Mutating a minibinder against a GTP-binding protein

Target, a GTP-binding protein or one domain of it: MKKYIVLITGSRSITERDKIFAKLDELLDPHEIETFIEGEAVGVDLISRDWCEINYVHITPMAIPKNYHTLYGKGAGNQRNQDMLNNALSLAKQKDLEVFGIALWDGSSTGTQDMIKRMKKAGINVNITLMGKPKTKRLL

Starting binder: MTDEELIKELRKKLKKLKAVLEEVKDKNPDVADQVQKVINMVEIVIEAYDDGEGTLNVKHENYQYARDNATEFLEDYAEAKRQ

A model of the two together, with the target as the first chain:
Amino acid sequence: MKKYIVLITGSRSITERDKIFAKLDELLDPHEIETFIEGEAVGVDLISRDWCEINYVHITPMAIPKNYHTLYGKGAGNQRNQDMLNNALSLAKQKDLEVFGIALWDGSSTGTQDMIKRMKKAGINVNITLMGKPKTKRLL
Amino acid sequence: MTDEELIKELRKKLKKLKAVLEEVKDKNPDVADQVQKVINMVEIVIEAYDDGEGTLNVKHENYQYARDNATEFLEDYAEAKRQ
């Protein structure tokens, strides 16, 4: 049975636990996951971590390092996204496994958009699911 | 409606959204940001359809999400202009 590495990204605004769990159940078999790489952000990351704990899936947490805000400013999250991708690709090569990308995106978060772009550029198979509600102001 | 007809309707909405963006981008950055976000949603759906990867999946959850947000924005914008 060949395992794979999961690399997840998602909008902080998506907090609908039941919808996130349902999507992960649809896309993934816990017994086939070598590790689940997530970024420790509020929303998708932390809720998917709950899913992993419930399903006994190994987690590789990759929060933004504290010094990244000083080093990169607004780009701290983007650098952490690149670190996550590099880690996933390195582990995949080391273990002769594939990386499966998951993006749960509200259509507006720039961090998730950035990570989708990086995963596609790297040739990773990625499932993009639109969910949540974009944060729009009632200026109209 | 067939998948082709559904995507054709979504392309019509995209054209309207881009026209709104052009109208507001130099005048109202908050509205420009709002419409750009809806454009991004719609383009993801159309790209998946055009690439063939989304023909099985995109019809319901992603398509409905993008269509509903585009429709809501365009209706709200039209109402705001009438006032």

All structures and binding effects here are computed predictions, not measurements.

1. What does N57H do in the binder's loop? Result: Predicted binding is essentially unchanged. Neither side chain makes a steady contact with the target in this pose. The starting binder remains the template, the best design so far, on which each round builds.

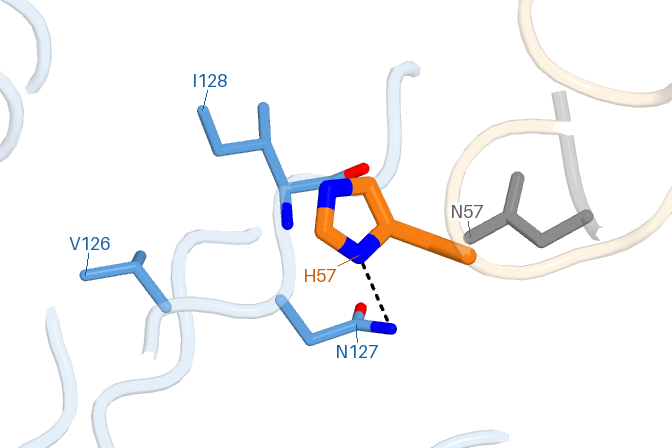
N57H near target V126, N127 and I128, with the old binder overlaid on the new pose, the old side chain gray, the new orange and target residues blue. Throughout, dashed lines are the polar contacts of just the one model drawn; some don't hold up in repeat predictions, and the text doesn't count them.

2. How does N62R in helix 3 fare? Result: Predicted affinity falls sharply. Binder N62 hydrogen-bonds to the backbone of target I128 and L130, whereas the arginine variant cannot be placed with confidence. The long, charged side chain probably does not fit so close to the target strand.

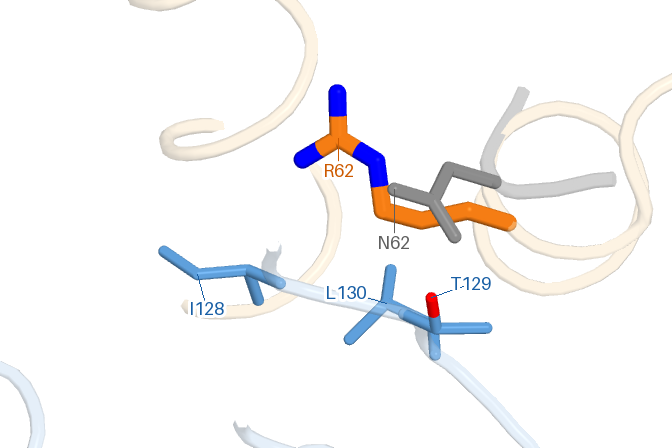
N62R overlaid on the template's pose, beside target I128, T129 and L130.

3. What about Q34M in helix 2 with E61K and Y77W in helix 3? Result: The variant is predicted to bind more weakly, and its pose is uncertain. In the template, Q34 hydrogen-bonds to the backbone of target K137, E61 forms a salt bridge with target K23, and Y77 has no steady partner. Losing the amide or facing K23 with another lysine could hurt, but the effects cannot be separated.

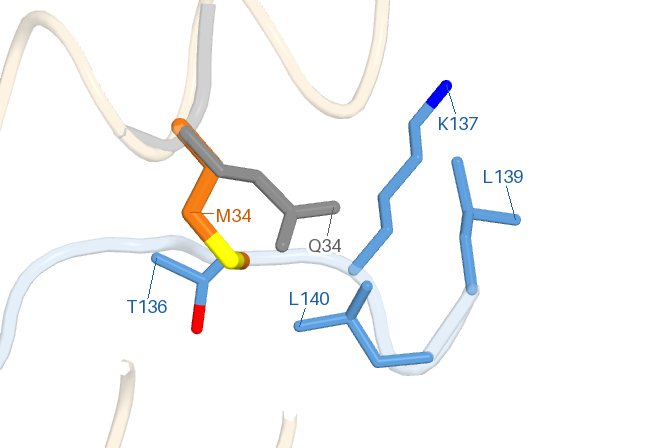
Q34M overlaid on the template's pose, near target T136, K137, L139 and L140.

4. Do E72K, D76Y and A80I in helix 3 make a difference? Result: Computed binding stays about level. The original residues only graze target K133 and L140, and among their replacements only Y76 brushes the target, at L139. Binder Q34 loses its hold on target K137.

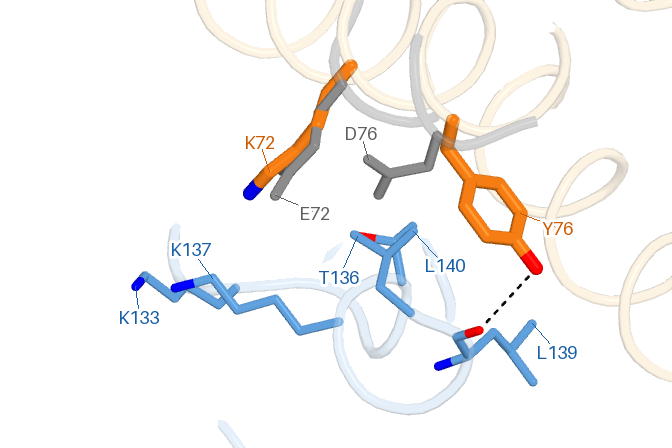
D76Y and E72K with target K133, T136, K137, L139 and L140.

5. What happens with K37E and M41R in helix 2, plus A80L in helix 3? Result: Predicted affinity hardly moves. Binder position 37 rests against target S108 with either charge, R41 adds a hydrogen bond to the backbone of target D106, and L80 meets target L140. Contacts lost elsewhere, with target K137 and P134, may offset these gains.

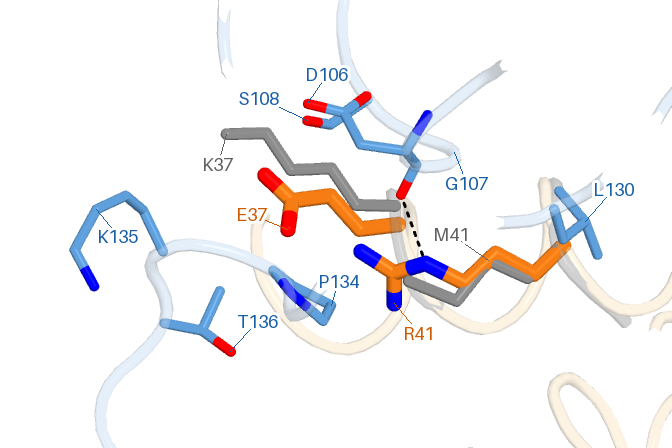
M41R and K37E near target D106, G107, S108, L130 and P134.

6. What is the effect of H60E in helix 3? Result: The binder is predicted to bind much more tightly, and this variant becomes the template. Neither residue has a steady target partner, so direct contacts do not explain the gain. The pose shifts, bringing binder N40 against target Q113 and binder M41 against target W105 and L130, while contacts with target K137 and S108 drop away. Better hydrophobic packing around M41 may contribute.

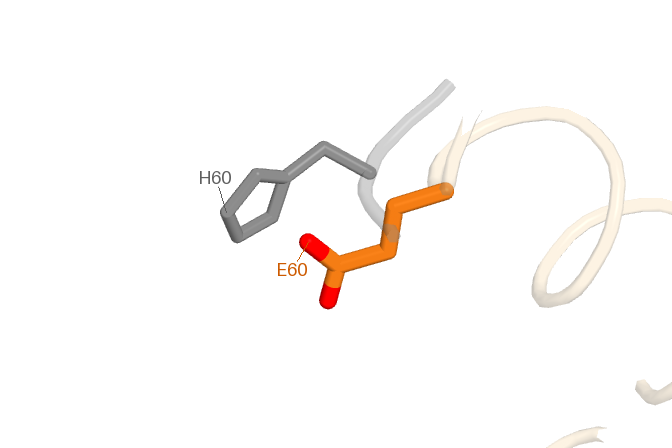
H60E, with no target residue near enough to be shown.

7. How does N69Y in helix 3 compare? Result: Computed binding goes up, and the mutation is kept. Binder N69 has no steady contact in this template, but tyrosine lies against target G107 and P134, and binder Q34 regains target K137. Glycine and proline offer surfaces that a broad ring can cover, a likely source of the gain.

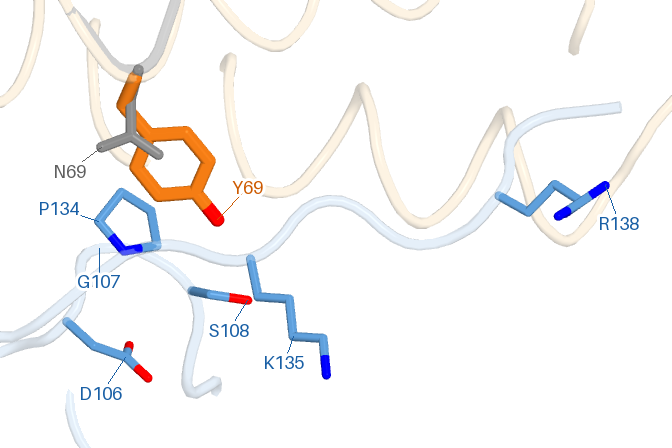
N69Y near target D106, G107, S108 and P134.

8. What does N40H do in helix 2? Result: It is expected to hurt binding. Both side chains touch target Q113, but only asparagine hydrogen-bonds to it. The histidine ring presumably holds its polar atoms in a less suitable position.

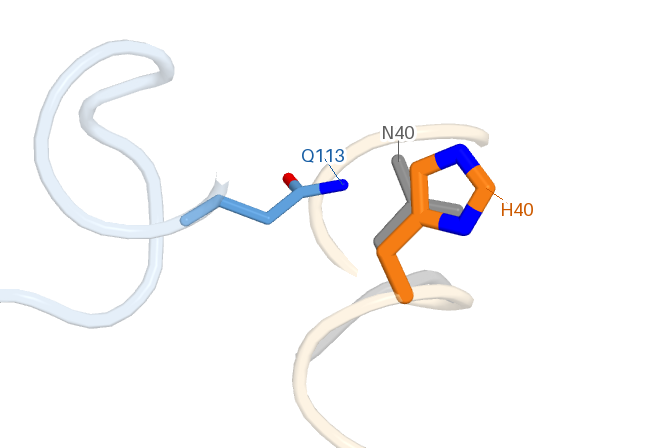
N40H beside target Q113.

9. What about N62S in helix 3? Result: Predicted affinity rises, so S62 joins the template. Serine keeps the hydrogen bond to the backbone of target L130, while giving up the bond to I128 and the contact with T129. The contacts alone do not explain the improvement, though a smaller polar group may fit against the strand with less strain.

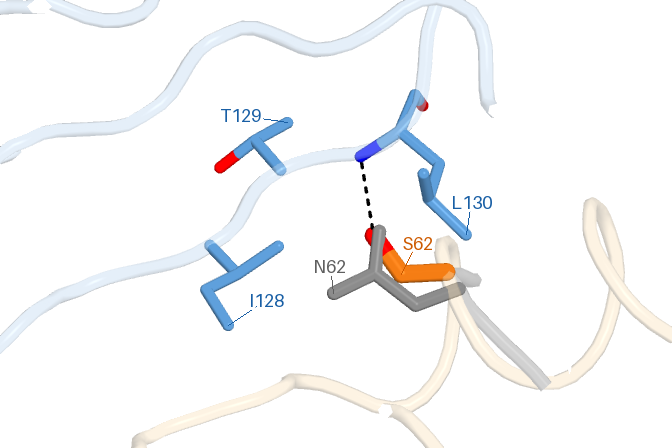
N62S alongside target I128, T129 and L130.

10. How does E61L in helix 3 affect the binder? Result: Computed binding goes down. Leucine cannot form the salt bridge that glutamate makes with target K23, and it finds no steady contact in exchange, which plausibly accounts for the drop.

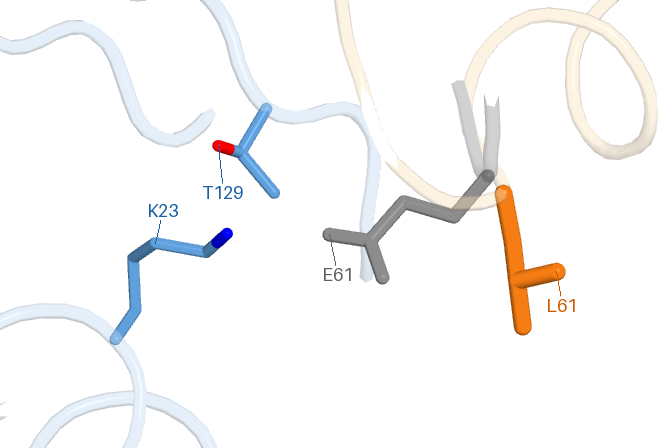
E61L with target K23 and T129.

11. What comes of N40Y in helix 2 with S62V and E72K in helix 3? Result: This combination is predicted to bind far more weakly. Binder Y40 and V62 still touch target Q113 and L130, respectively, but both hydrogen bonds are gone. Position 72 has no steady partner either way. The lost bonds are the likely cause, although no mutation is tested alone.

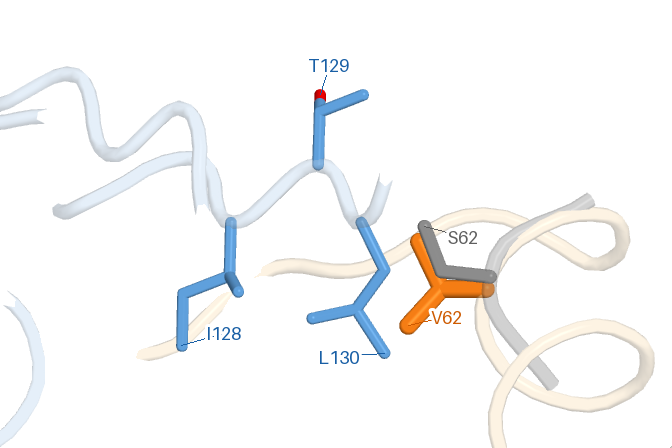
S62V next to target I128, T129 and L130.

12. What does Y65L change in helix 3? Result: Predicted affinity falls. Binder Y65 hydrogen-bonds to the backbone of target D106, M131 and K133 and nestles against L130 and P134. Leucine retains only the L130 contact, suggesting that this site needs the ring's reach and its hydroxyl.

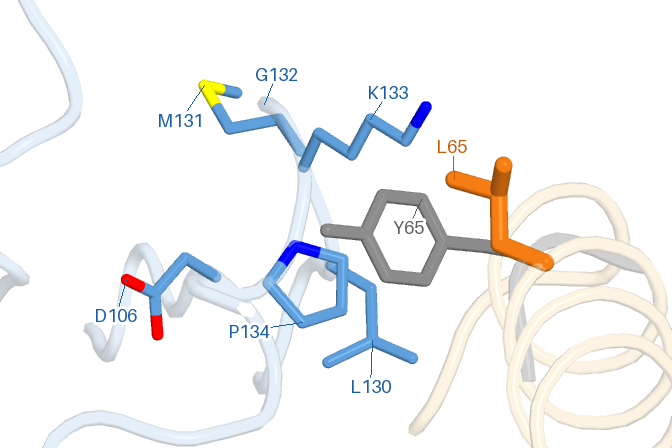
Y65L among target D106, L130, M131, G132, K133 and P134.

13. How about G54D in the loop with E72V and F73A in helix 3? Result: Together they are expected to hurt binding. Binder position 54 only skims target N125 as either residue, and V72 picks up target T136 and K137. However, A73 scarcely reaches target L139, and binder Y77 loses it too. Uncovering this leucine may be the main cost, though the mutations are not separated.

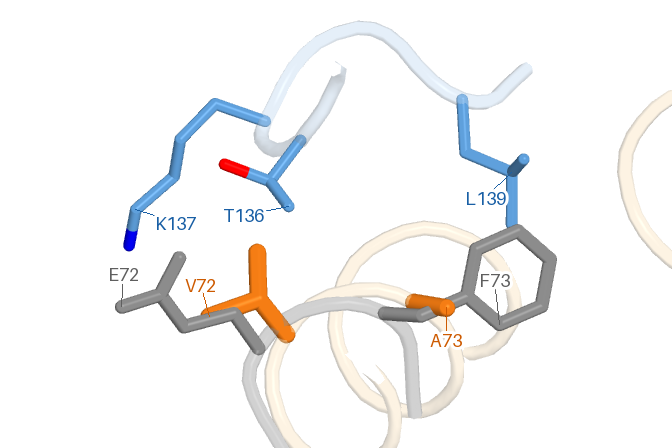
E72V and F73A near target T136, K137 and L139.

14. What follows from L56F in the loop? Result: The variant is predicted to bind more weakly. Binder L56 sits among target K120, V126 and I128, and phenylalanine trades V126 for I116. Binder E47 and T55 also lose packing contacts, so the bulkier ring may displace its neighbors.

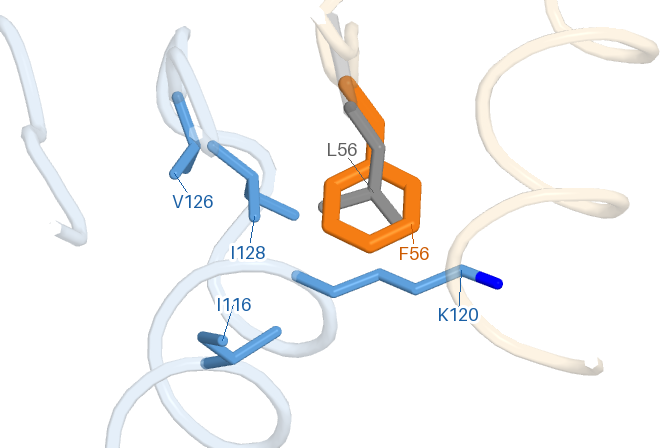
L56F with target I116, K120, V126 and I128.

15. Does E47W in helix 2 alter anything? Result: Computed binding is about the same, and the template stands. Tryptophan still lies against target K120 but cannot form glutamate's salt bridge. Binder E53 and T55 make new polar contacts with that lysine, perhaps compensating.

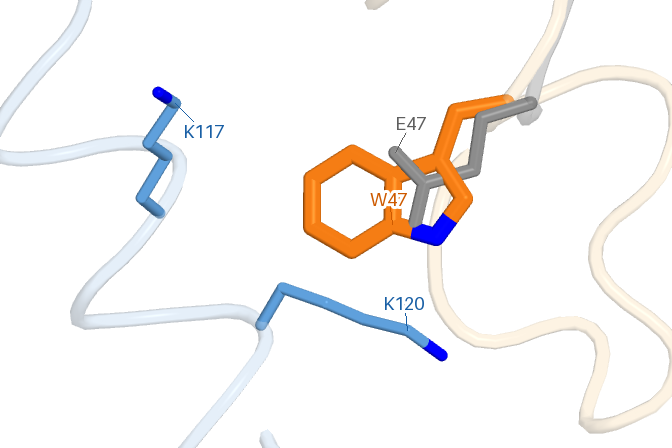
E47W beside target K117 and K120.

16. How does Y69R in helix 3 fare? Result: Predicted affinity holds steady, and Y69 stays. Arginine keeps the contact with target P134 and exchanges packing against G107 for hydrogen bonds to S108 and the D106 backbone. Either long side chain appears able to span these target loops.

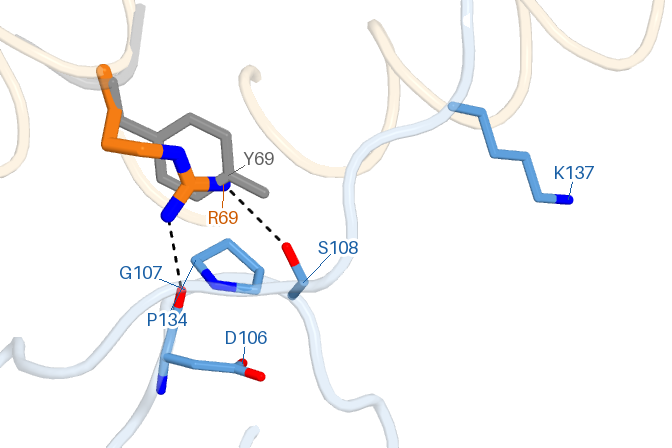
Y69R near target D106, G107, S108 and P134.

17. What do D51E in helix 2, N57H in the loop and Y63M in helix 3 do together? Result: Computed binding goes up, and all three are kept. Binder E51 preserves the salt bridge with target K120, while position 63 has no steady contact before or after. Unlike in round 1, the backbone of binder residue 57 now pairs with target V126 and I128, and histidine adds a hydrogen bond to target N125 and packing against V126. That may outweigh the loss of binder E61's salt bridge with target K23, but no single mutation can be credited.

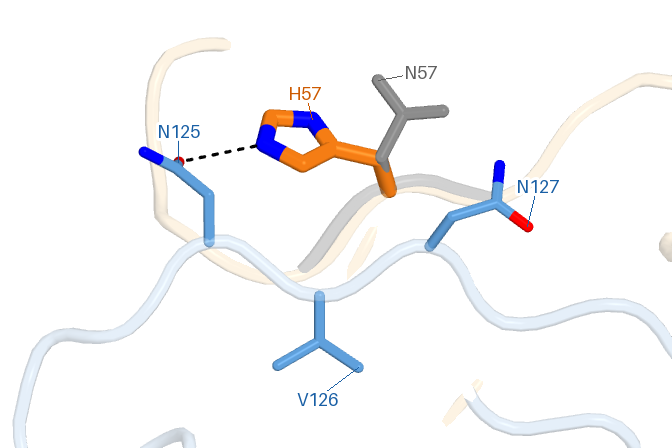
N57H beside target N125, V126 and N127.

The best design overall carries D51E, N57H, H60E, N62S, Y63M and N69Y, and is predicted to bind far more tightly than the starting binder, with a confidently modelled interface.

Its sequence: MTDEELIKELRKKLKKLKAVLEEVKDKNPDVADQVQKVINMVEIVIEAYDEGEGTLHVKEESMQYARDYATEFLEDYAEAKRQ

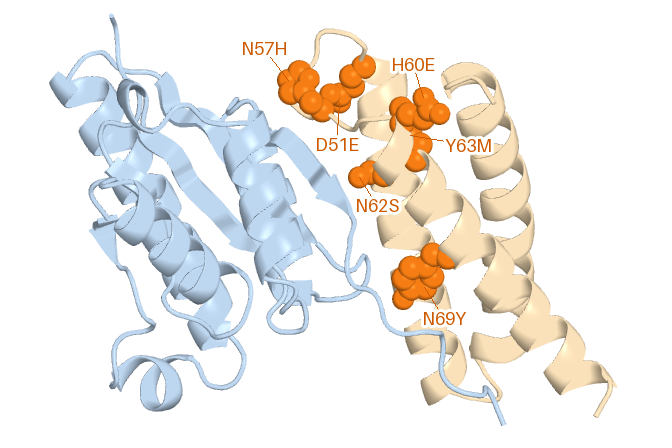
The final complex, with the target pale blue, the binder pale orange and side chains that differ from the start as orange spheres.

What does this target want from a binder? The predictions favor a close fit along the target strand from V126 to L130. The binder's loop pairs with it through the backbones of T55 and H57, while L56 and V58 supply aliphatic packing. Binder position 62 does best with a small hydrogen-bonding side chain, and position 65 with a tyrosine that reaches the backbone of the target's loops. At position 69, tyrosine and arginine serve about equally.

In the favored pose, binder M41 and I44 cover target W105, binder N40 hydrogen-bonds to target Q113, and the aromatic binder residues F73 and Y77 cover target L139. Acidic residues at binder positions 47 and 51 meet target K120, though 47 also tolerates tryptophan. Glutamate is strongly preferred to histidine at binder position 60, apparently through its effect on the pose.

The predictions argue against arginine at binder position 62, phenylalanine at 56 and leucine at 61 or 65. They also disfavor giving up the hydrogen bond at 40 and, less certainly, the one at 62 or the aromatic ring at 73.